The target was D-malate degradation protein R from Enterobacterales, and the sequence used may cover just one domain of it.

Target sequence: MQKGILKDLNDLYYFAQVAQYGGFSAASRALDIPKSKLSARVLALENRLGVLLFQRTTRRVKLTETGSLLLRHAQAAINEAEIAQELIDQSRAEPSGLVRVSCPKLAADVLLSPCLPAFMAANPGIQVQLLANDNRFDPVTDKIDVALRLRQRKDMSEGMIARELGQSVRILVASPQYLAQHPSLTDPQQLSEHALLTLVDVSEQQTWDLEGPDGEKRAVRVRPRLMCSEWGILRGALYQHLGIALLPDITCHQALMQGELVRVLPQWACAPLIMHAVFPTRRGMLPSVRALVDFLAIQVPPLLLKGAVK

Starting minibinder, 64 residues: MRVFNLNLSEFLRSFERSYESGDPYVIKVGDLYKVFYKSEDGSPVYEVMTEEELRELIERLRRR

Structure prediction before any mutation:
């Protein structure tokens, strides 16, 4: 009994490749398969399904509406087959393969730098690609295996799992010397009278949303003196007594304990954000991805707790 | 009001000694006080206070 697409799944693969390369000739060269064979296989698939997947009246290969719909599912099936192959390749040995990780630049500097190299030393078969930036990634379209995200509460795309790692609070800090030499600061609105330093580099004018005693909320409009995405530069500016910064407590911990920085307006802070490790739903989850997520779930929470202000 | 013009090394040593001892470091600015002290969770904080508020802080710290 004929089963349509399931009669020969390779025809689905060849269809997807012809669409991906933009034509039968290009796909023939990429796959090292005669063009006539590719054409015959796609025609056989079209006949079995009773539809056209490519338009026949153009010089260029162009998908029909049905072809476009099928292509999405064909690509998903190919991706699942590739995941299955990777699982087989990893089943005989220690976890291995490429793991693509995204996280905010600051989290890479202060949370991953203490622990990620130890993970790699313990897992020599795992290759890590770390994409450290503050832009939002779509893990599916951007091929990210694990994303570290700070969120107020989770807002999850379908097909994703979030592992909670802990929380972080942004606080106001400055050097003692800056504060000794500049106007008194008793209220958040007075921040506009001070030199301000921020890791938000895209907006000349910003709003700092602070929460204070008894749940009071303030929105302070600010024009920072320094707007940069580089932690090393902002830290240097703090140590040169150039202003007040709004920073996650974990970045400030060592400097606070050593008295190099002090907390300003200590009754005020931003609302807490929750750090998550976010990864695609477990069907096809690789041992290498699981190894990294489990490692982060052990190593990151103590780092967040150690840096927490109370 | 006195603008505290600090050699960085001298100020840091003076602040570090106060921080280690738990004593507040205080700079008078007009009728207000810039106060550097260790909060109850052990972290260094900066607040600007009236004389009355500073007295209340000193009493609170003395209870430790």
């Amino acid at each position: 009994m004929q089963k349509g697409i399931l009669k020969d799944l390779n025809d689905l693969y060849y269809f997807a490749q012809v669409a991906q390369y933009g034509g039968f000739s290009a796909a023939s060269r990429a796959l090292d398969i005669p063009k006539s064979k590719l054409s015959a296989r796609v025609l056989a698939l079209e006949n079995r399904l009773g539809v056209l997947l490519f338009q026949r009246t153009t010089r260029r290969v162009k998908l029909t509406e049905t072809g476009s719909l099928l292509l999405r599912h064909a690509q998903a099936a190919i991706n699942e087959a590739e995941i299955a192959q990777e699982l087989i390749d990893q089943s005989r040995a220690e976890p291995s393969g490429l793991v693509r990780v995204s996280c905010p630049k600051l989290a890479a500097d202060v949370l991953l730098s203490p622990c990620l190299p130890a993970f790699m030393a313990a897992n020599p078969g795992i290759q890590v690609q770390l994409l450290a930036n503050d832009n939002r990634f779509d893990p599916v379209t951007d091929k990210i295996d694990v994303a570290l995200r700070l969120r107020q509460r989770k807002d999850m795309s379908e097909g994703m799992i979030a592992r909670e790692l802990g929380q972080s609070v942004r606080i106001l800090v400055a050097s003692p010397q800056y504060l000794a030499q500049h106007p008194s600061l008793t209220d958040p609105q007075q921040l506009s009278e001070h030199a301000l330093l921020t890791l938000v580099d895209v907006s000349e004018q910003q709003t700092w949303d602070l929460e204070g005693p008894d749940g009071e909320k303030r929105a302070v409009r600010v024009r920072p003196r320094l707007m940069c995405s580089e932690w090393g530069i902002l830290r240097g500016a703090l140590y040169q007594h150039l202003g007040i910064a709004l920073l996650p407590d974990i970045t400030c911990h060592q400097a606070l304990m050593q008295g190099e920085l002090v907390r300003v307006l200590p009754q005020w802070a931003c609302a807490p954000l929750i750090m998550h490790a976010v990864f695609p739903t477990r069907r096809g989850m690789l041992p290498s991805v699981r190894a990294l997520v489990d490692f982060l779930a052990i190593q990151v929470p103590p780092l967040l707790l150690k840096g927490a202000v109370k | 009001m006195r603008v505290f013009n600090l050699n960085l090394s001298e100020f840091l040593r003076s602040f570090e000694r106060s921080y280690e001892s738990g004593d507040p470091y205080v700079i008078k600015v007009g009728d207000l006080y810039k106060v550097f002290y260790k909060s109850e969770d052990g972290s260094p904080v900066y607040e600007v206070m009236t004389e009355e508020e500073l007295r209340e802080l000193i009493e609170r710290l003395r209870r430790r």

The site consisted mainly of two stretches of target helix and loop, P176 to T186 and L256 to P266. In the starting design, the binder's fourth strand made backbone hydrogen bonds with target R263, while its first helix and third strand lay against the surface around target P176 and A180.

All structures here were computer models, and every effect on binding was predicted from them rather than measured. Each trial applied several swaps together to the best design so far, called the incumbent. Swaps always refer to binder residues.

## Trial 1: F15K/E16Q/Y46F

In a binder loop, F15 rested on target P176, while E16 had no steady partner. Y46, on the fourth strand, touched target L179 and paired backbones with R263.

The variant was disfavored by the calculation. It had no reliable docked position, so its contacts could not be read. Putting a charged lysine where an aromatic ring had covered proline was one plausible cost.

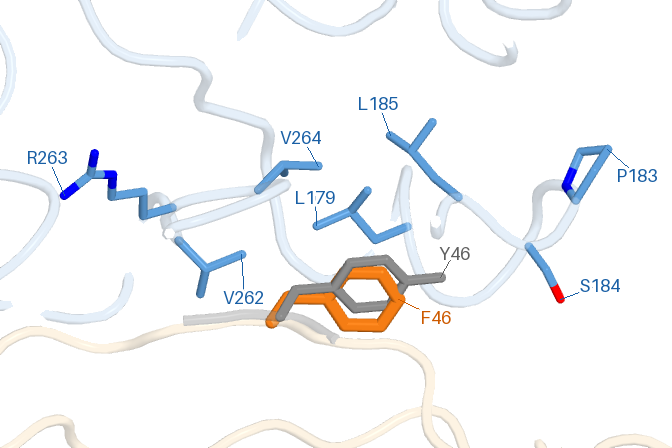
Y46F near target L179, V262 and R263, with the old side chain gray, the new one orange and target residues blue. Only one of the repeated predictions is pictured each time, with dashes for its possible hydrogen bonds; the text goes by what most predictions agree on, which may be fewer bonds.

## Trial 2: L8W/Y19V/K34Y

The binder's helix residue L8 touched target Q177, and its loop residue Y19 touched target M257. K34, on the third strand, hydrogen-bonded to the target backbone at L179, A180 and H182.

Predicted affinity fell, and the binder's placement became uncertain. Lysine's amino group suits the carbonyl oxygens exposed at a helix end, and tyrosine probably could not reproduce that arrangement.

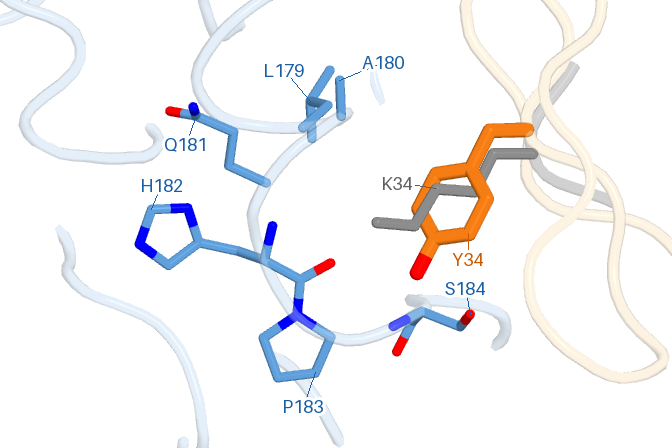
K34Y beside target L179, A180 and H182, with the variant overlaid on the incumbent's pose.

## Trial 3: Y19I/K34W/V48H

V48, on the binder's fourth strand, lay against target S184 and T186. It changed together with Y19, the partner of target M257, and the backbone-bonding K34.

This combination came out behind in the prediction, without a dependable complex. Tryptophan lacks lysine's charged tip, and histidine may have fitted poorly in valine's place.

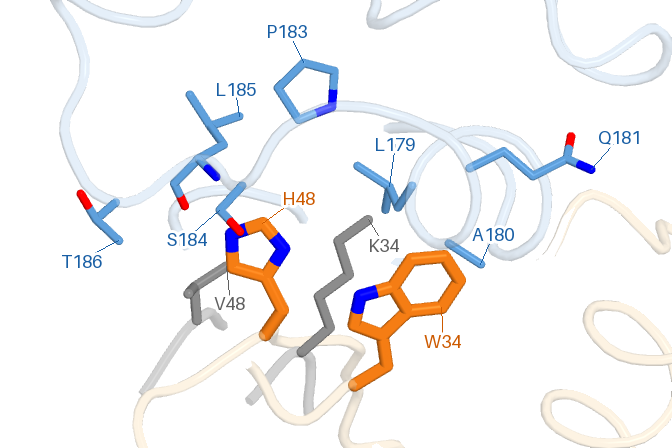
V48H/K34W superimposed on the incumbent's pose, near target A180, S184 and T186.

## Trial 4: N7S/F15I/P44L

Of the binder's loop residues, N7 made no lasting contact and F15 covered target P176. P44, on the fourth strand, sat against target L256 and V262 and shared a backbone hydrogen bond with R263.

The result was expected to be a weaker binder. No convincing bound arrangement emerged. Leucine may have been too large for position 44, or the ring at 15 may have been missed.

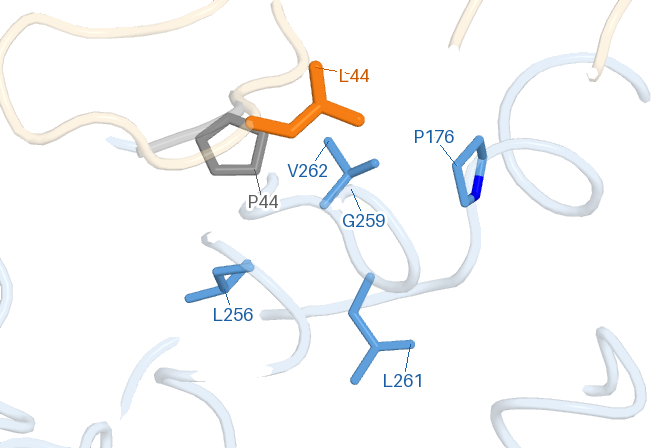
P44L with target L256, L261 and V262.

## Trial 5: K34Y/P44M/Y46L

All three original residues bonded to target backbone: K34 around A180, and P44 and Y46 at R263. The latter pair also covered target L256, V262 and L179.

Together the swaps were predicted to be harmful, and the pose was unresolved. Losing the lysine and enlarging position 44 were both recurring suspects.

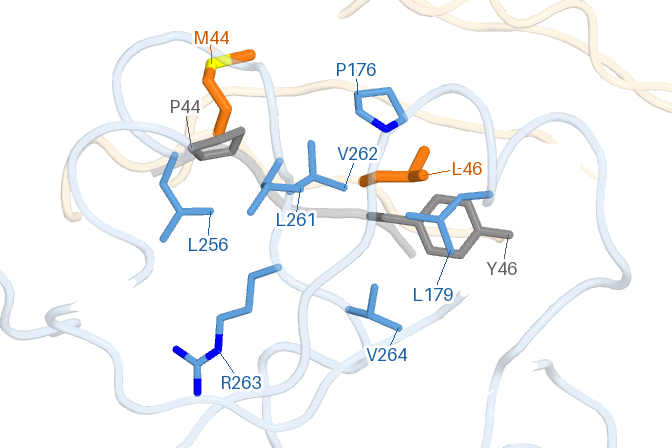
Y46L/P44M placed on the incumbent's pose, among target L179, L256 and V262.

## Trial 6: Y19L/P44A/E47L

Binder Y19 had touched target M257, P44 had met target L256 and V262, and E47, on the fourth strand, had leaned on target P266.

Predicted affinity rose, and this variant became the incumbent. A44 kept the contact with target V262 and made backbone hydrogen bonds with L256 as well as R263. Unlike proline, alanine has a backbone NH to donate, which could explain the gain. Binder L47 offered target P266 a nonpolar neighbor, binder S43 gained contact with target L256, and L19 only grazed target Q258 and G259. No swap's share was isolated.

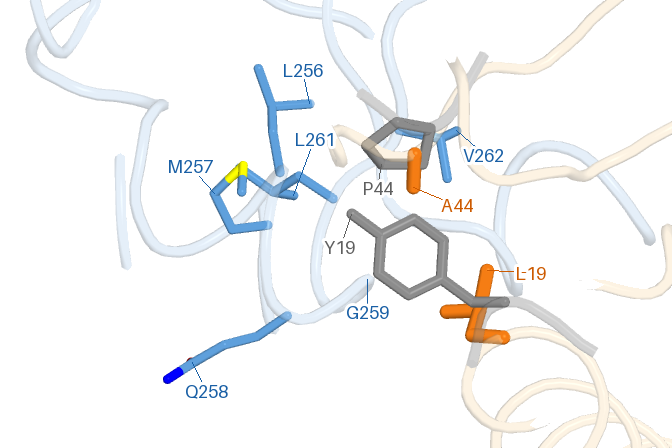
P44A/Y19L alongside target L256, M257, G259 and V262.

## Trial 7: L8Q/G42Q/A44L

In the incumbent, L8 touched target Q177 and Q181. On the fourth strand, G42 brushed target L256 and M257, and A44 bonded to target L256 and R263.

The calculation disfavored this set and could not place it securely. A larger residue at 44 again accompanied a loss, consistent with limited room beside the paired backbones.

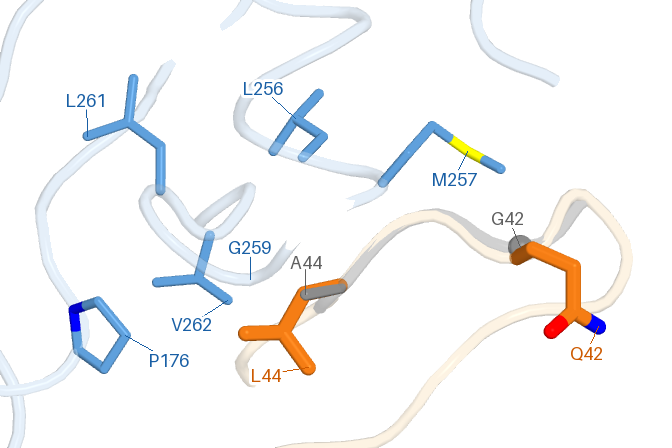
A44L/G42Q near target L256, M257 and V262.

## Trial 8: K38R/S43T/Y46L

K38, on the binder's third strand, scarcely reached target M257. On the fourth, S43 touched target L256, and Y46 covered target L179, V262 and V264.

The variant came out ahead in the prediction and was carried forward. R38 hydrogen-bonded to the backbone of target M257, and T43 touched both L256 and M257. L46 retained its backbone pairing but gave up target V262. Elsewhere, binder I27 and K34 lost their links to target A180, and F36 left target P176. Arginine's longer reach and threonine's extra methyl may have outweighed those losses.

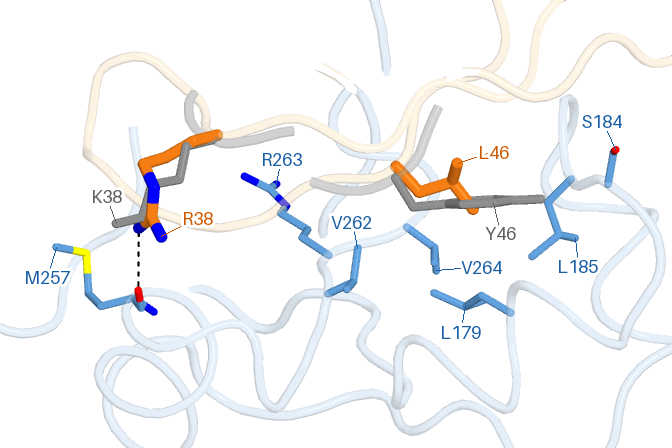
Y46L/K38R with target L179, M257 and V264.

## Trial 9: S9E/R38K/T43S

S9, in the binder's first helix, had no consistent target contact. The other swaps reverted R38, bonded to target M257, and T43, resting on target L256 and M257.

Predicted affinity fell sharply, leaving no trustworthy pose. Loss of the arginine's hydrogen bond was a possible cause, though the new negative charge at 9 could also have mattered.

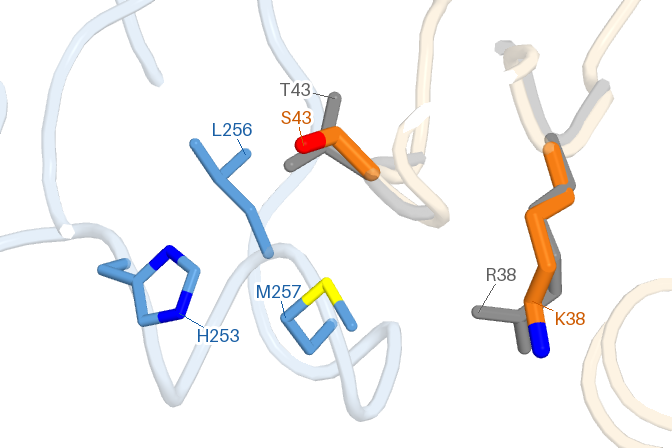
T43S/R38K beside target H253, L256 and M257.

## Trial 10: L8Y/K34R/L46A

Binder L8 lay on target Q177 and Q181, and L46 on target L179 and V264. K34 bonded to the backbone of target L179 and H182 and touched S184.

This design was expected to be a much weaker binder, and its docking was uncertain. Alanine probably left the hydrophobic patch uncovered, while arginine, despite keeping the charge, may have had an unsuitable shape.

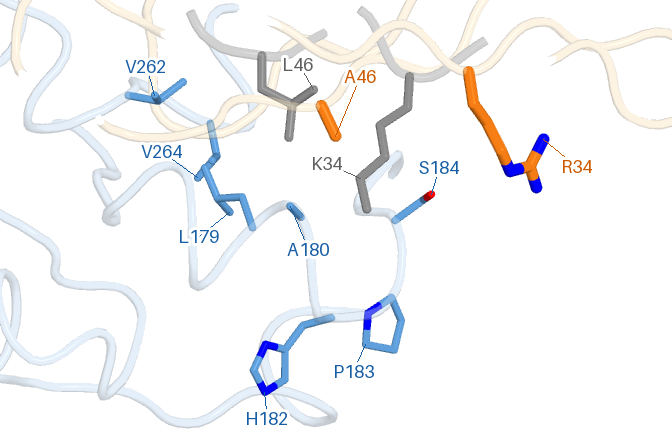
K34R/L46A overlaid on the incumbent's pose, near target L179, H182 and V264.

## Trial 11: L8Q/F15N/V45I

Besides L8, which met target Q177 and Q181, these swaps replaced F15, against target P176 and G259, and the fourth strand's V45, against target P266.

The set was strongly disfavored by the calculation. No interface could be assigned with confidence, but turning two hydrophobic side chains into polar amides plausibly weakened packing against the target or within the binder.

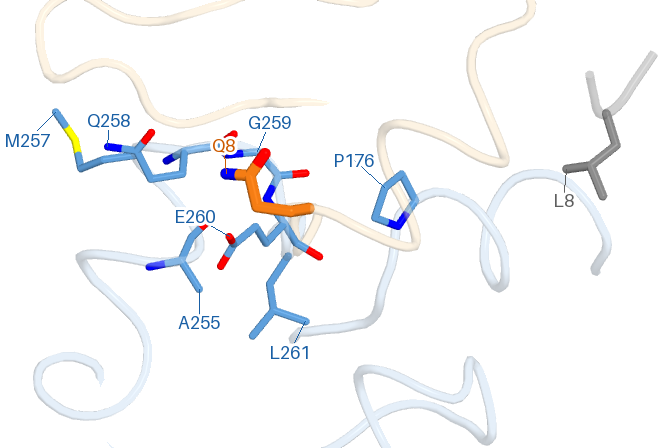
L8Q superimposed on the incumbent's pose, with target P176, M257 and G259.

## Trial 12: L19I/K34Y/F36N

Binder L19 made glancing contact with target Q258 and G259. On the third strand, K34 bonded to target L179 and H182, and F36 bridged target L179 and V262.

The variant came out far behind in the prediction, with no settled binding position. Asparagine was probably too small and polar to replace a ring spanning both stretches of the site, and the lysine was gone too.

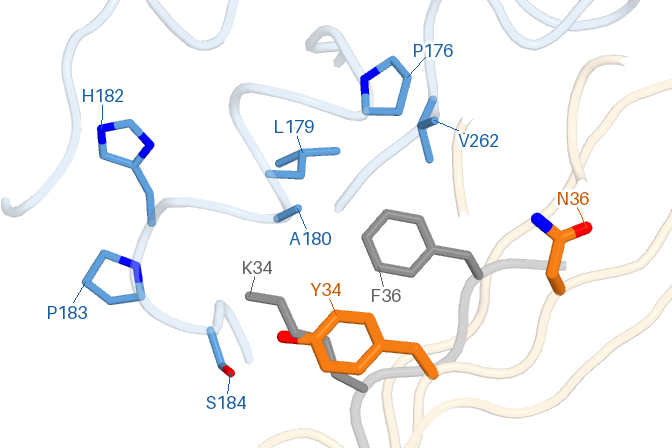
K34Y/F36N placed on the incumbent's pose, beside target L179, H182 and V262.

## Trial 13: P24V/T43S/L46Y

P24, on the binder's second strand, had no stable target contact. T43 touched target L256 and M257, and L46 touched target L179 and V264.

Predicted affinity rose greatly, making this the incumbent. Y46 regained target V262, S43 kept only target L256, and V24 still lacked a steady partner. Binder L8 exchanged target Q177 for A180, L12 reached target Q181, and F15 added target Q177. Binder L6 lost target A180, and D41 lost its hydrogen bond to target K310.

Tyrosine's broader coverage may have helped, and valine, which suits strands better than proline, may have steadied the fold. The contacts alone did not explain the size of the gain.

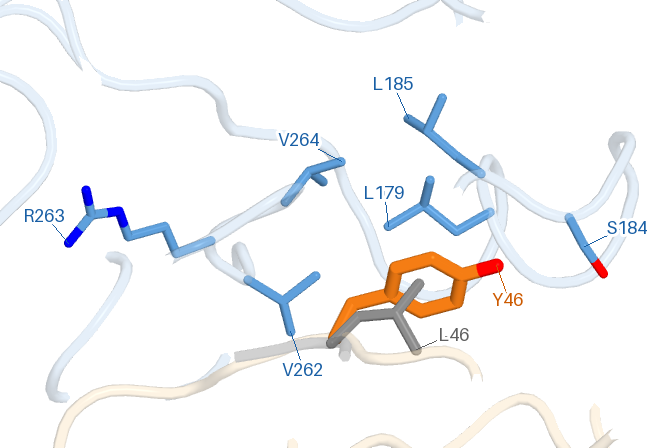
L46Y among target L179, V262 and V264.

## Trial 14: F11Y/V29Q/Y46V

F11, in the binder's first helix, pressed on target P176 and A180. V29, on the second strand, skimmed target S184, and Y46 covered target L179, V262 and V264.

These swaps were predicted to be very harmful, and the incumbent stayed. Without a credible pose the cause remained open: valine may have been too short, or the added hydroxyl at 11 poorly accommodated on a nonpolar surface.

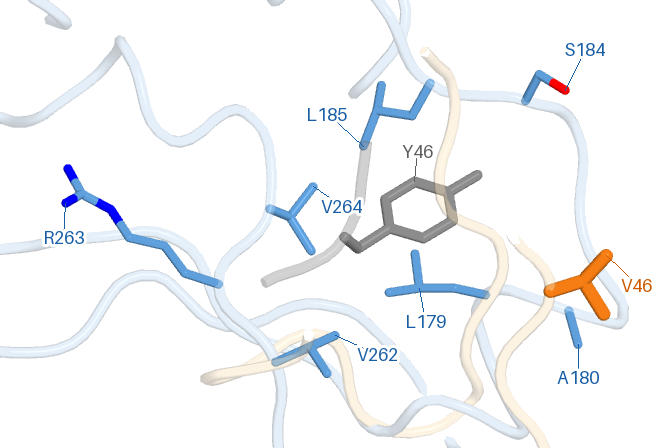
Y46V overlaid on the incumbent's pose, near target L179, V262 and V264.

## What the predictions favored

The best design came from trial 13 and was expected to be a much stronger binder than the start. Its net changes were Y19L/P24V/K38R/P44A/E47L.

Final sequence: MRVFNLNLSEFLRSFERSLESGDVYVIKVGDLYKVFYRSEDGSAVYLVMTEEELRELIERLRRR

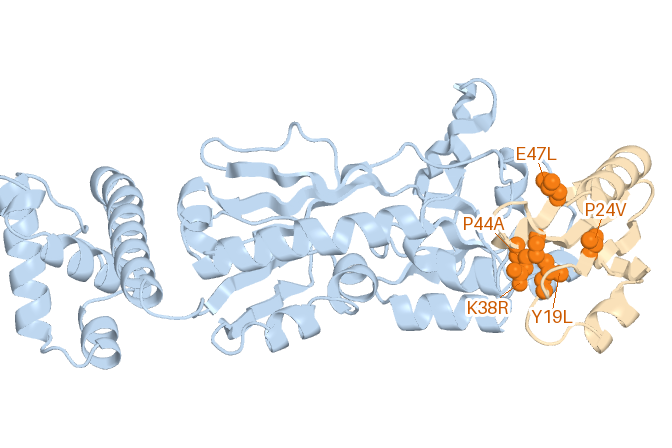
The final complex, with the target pale blue, the binder pale orange and side chains differing from the start as orange spheres.

Because swaps always came in groups, the preferences at single positions remained inferences. The predictions favored a binder strand paired with the target backbone at L256 and R263, with a small, NH-bearing alanine at 44. Position 46 suited a large side chain over target L179, V262 and V264: tyrosine in the best design, although leucine appeared in one improvement. Nonpolar binder residues L8, F11, F15 and F36 covered the helix from target P176 to Q181, while V45 and L47 met target P266. Binder K34 and R38 supplied long hydrogen-bond donors for exposed target backbone, and a strand-friendly valine at 24 accompanied the largest gain.

The predictions disfavored every combination that replaced binder K34, L8 or F15, put leucine or methionine at 44, shrank position 46 to alanine or valine, or made F11 or F36 more polar.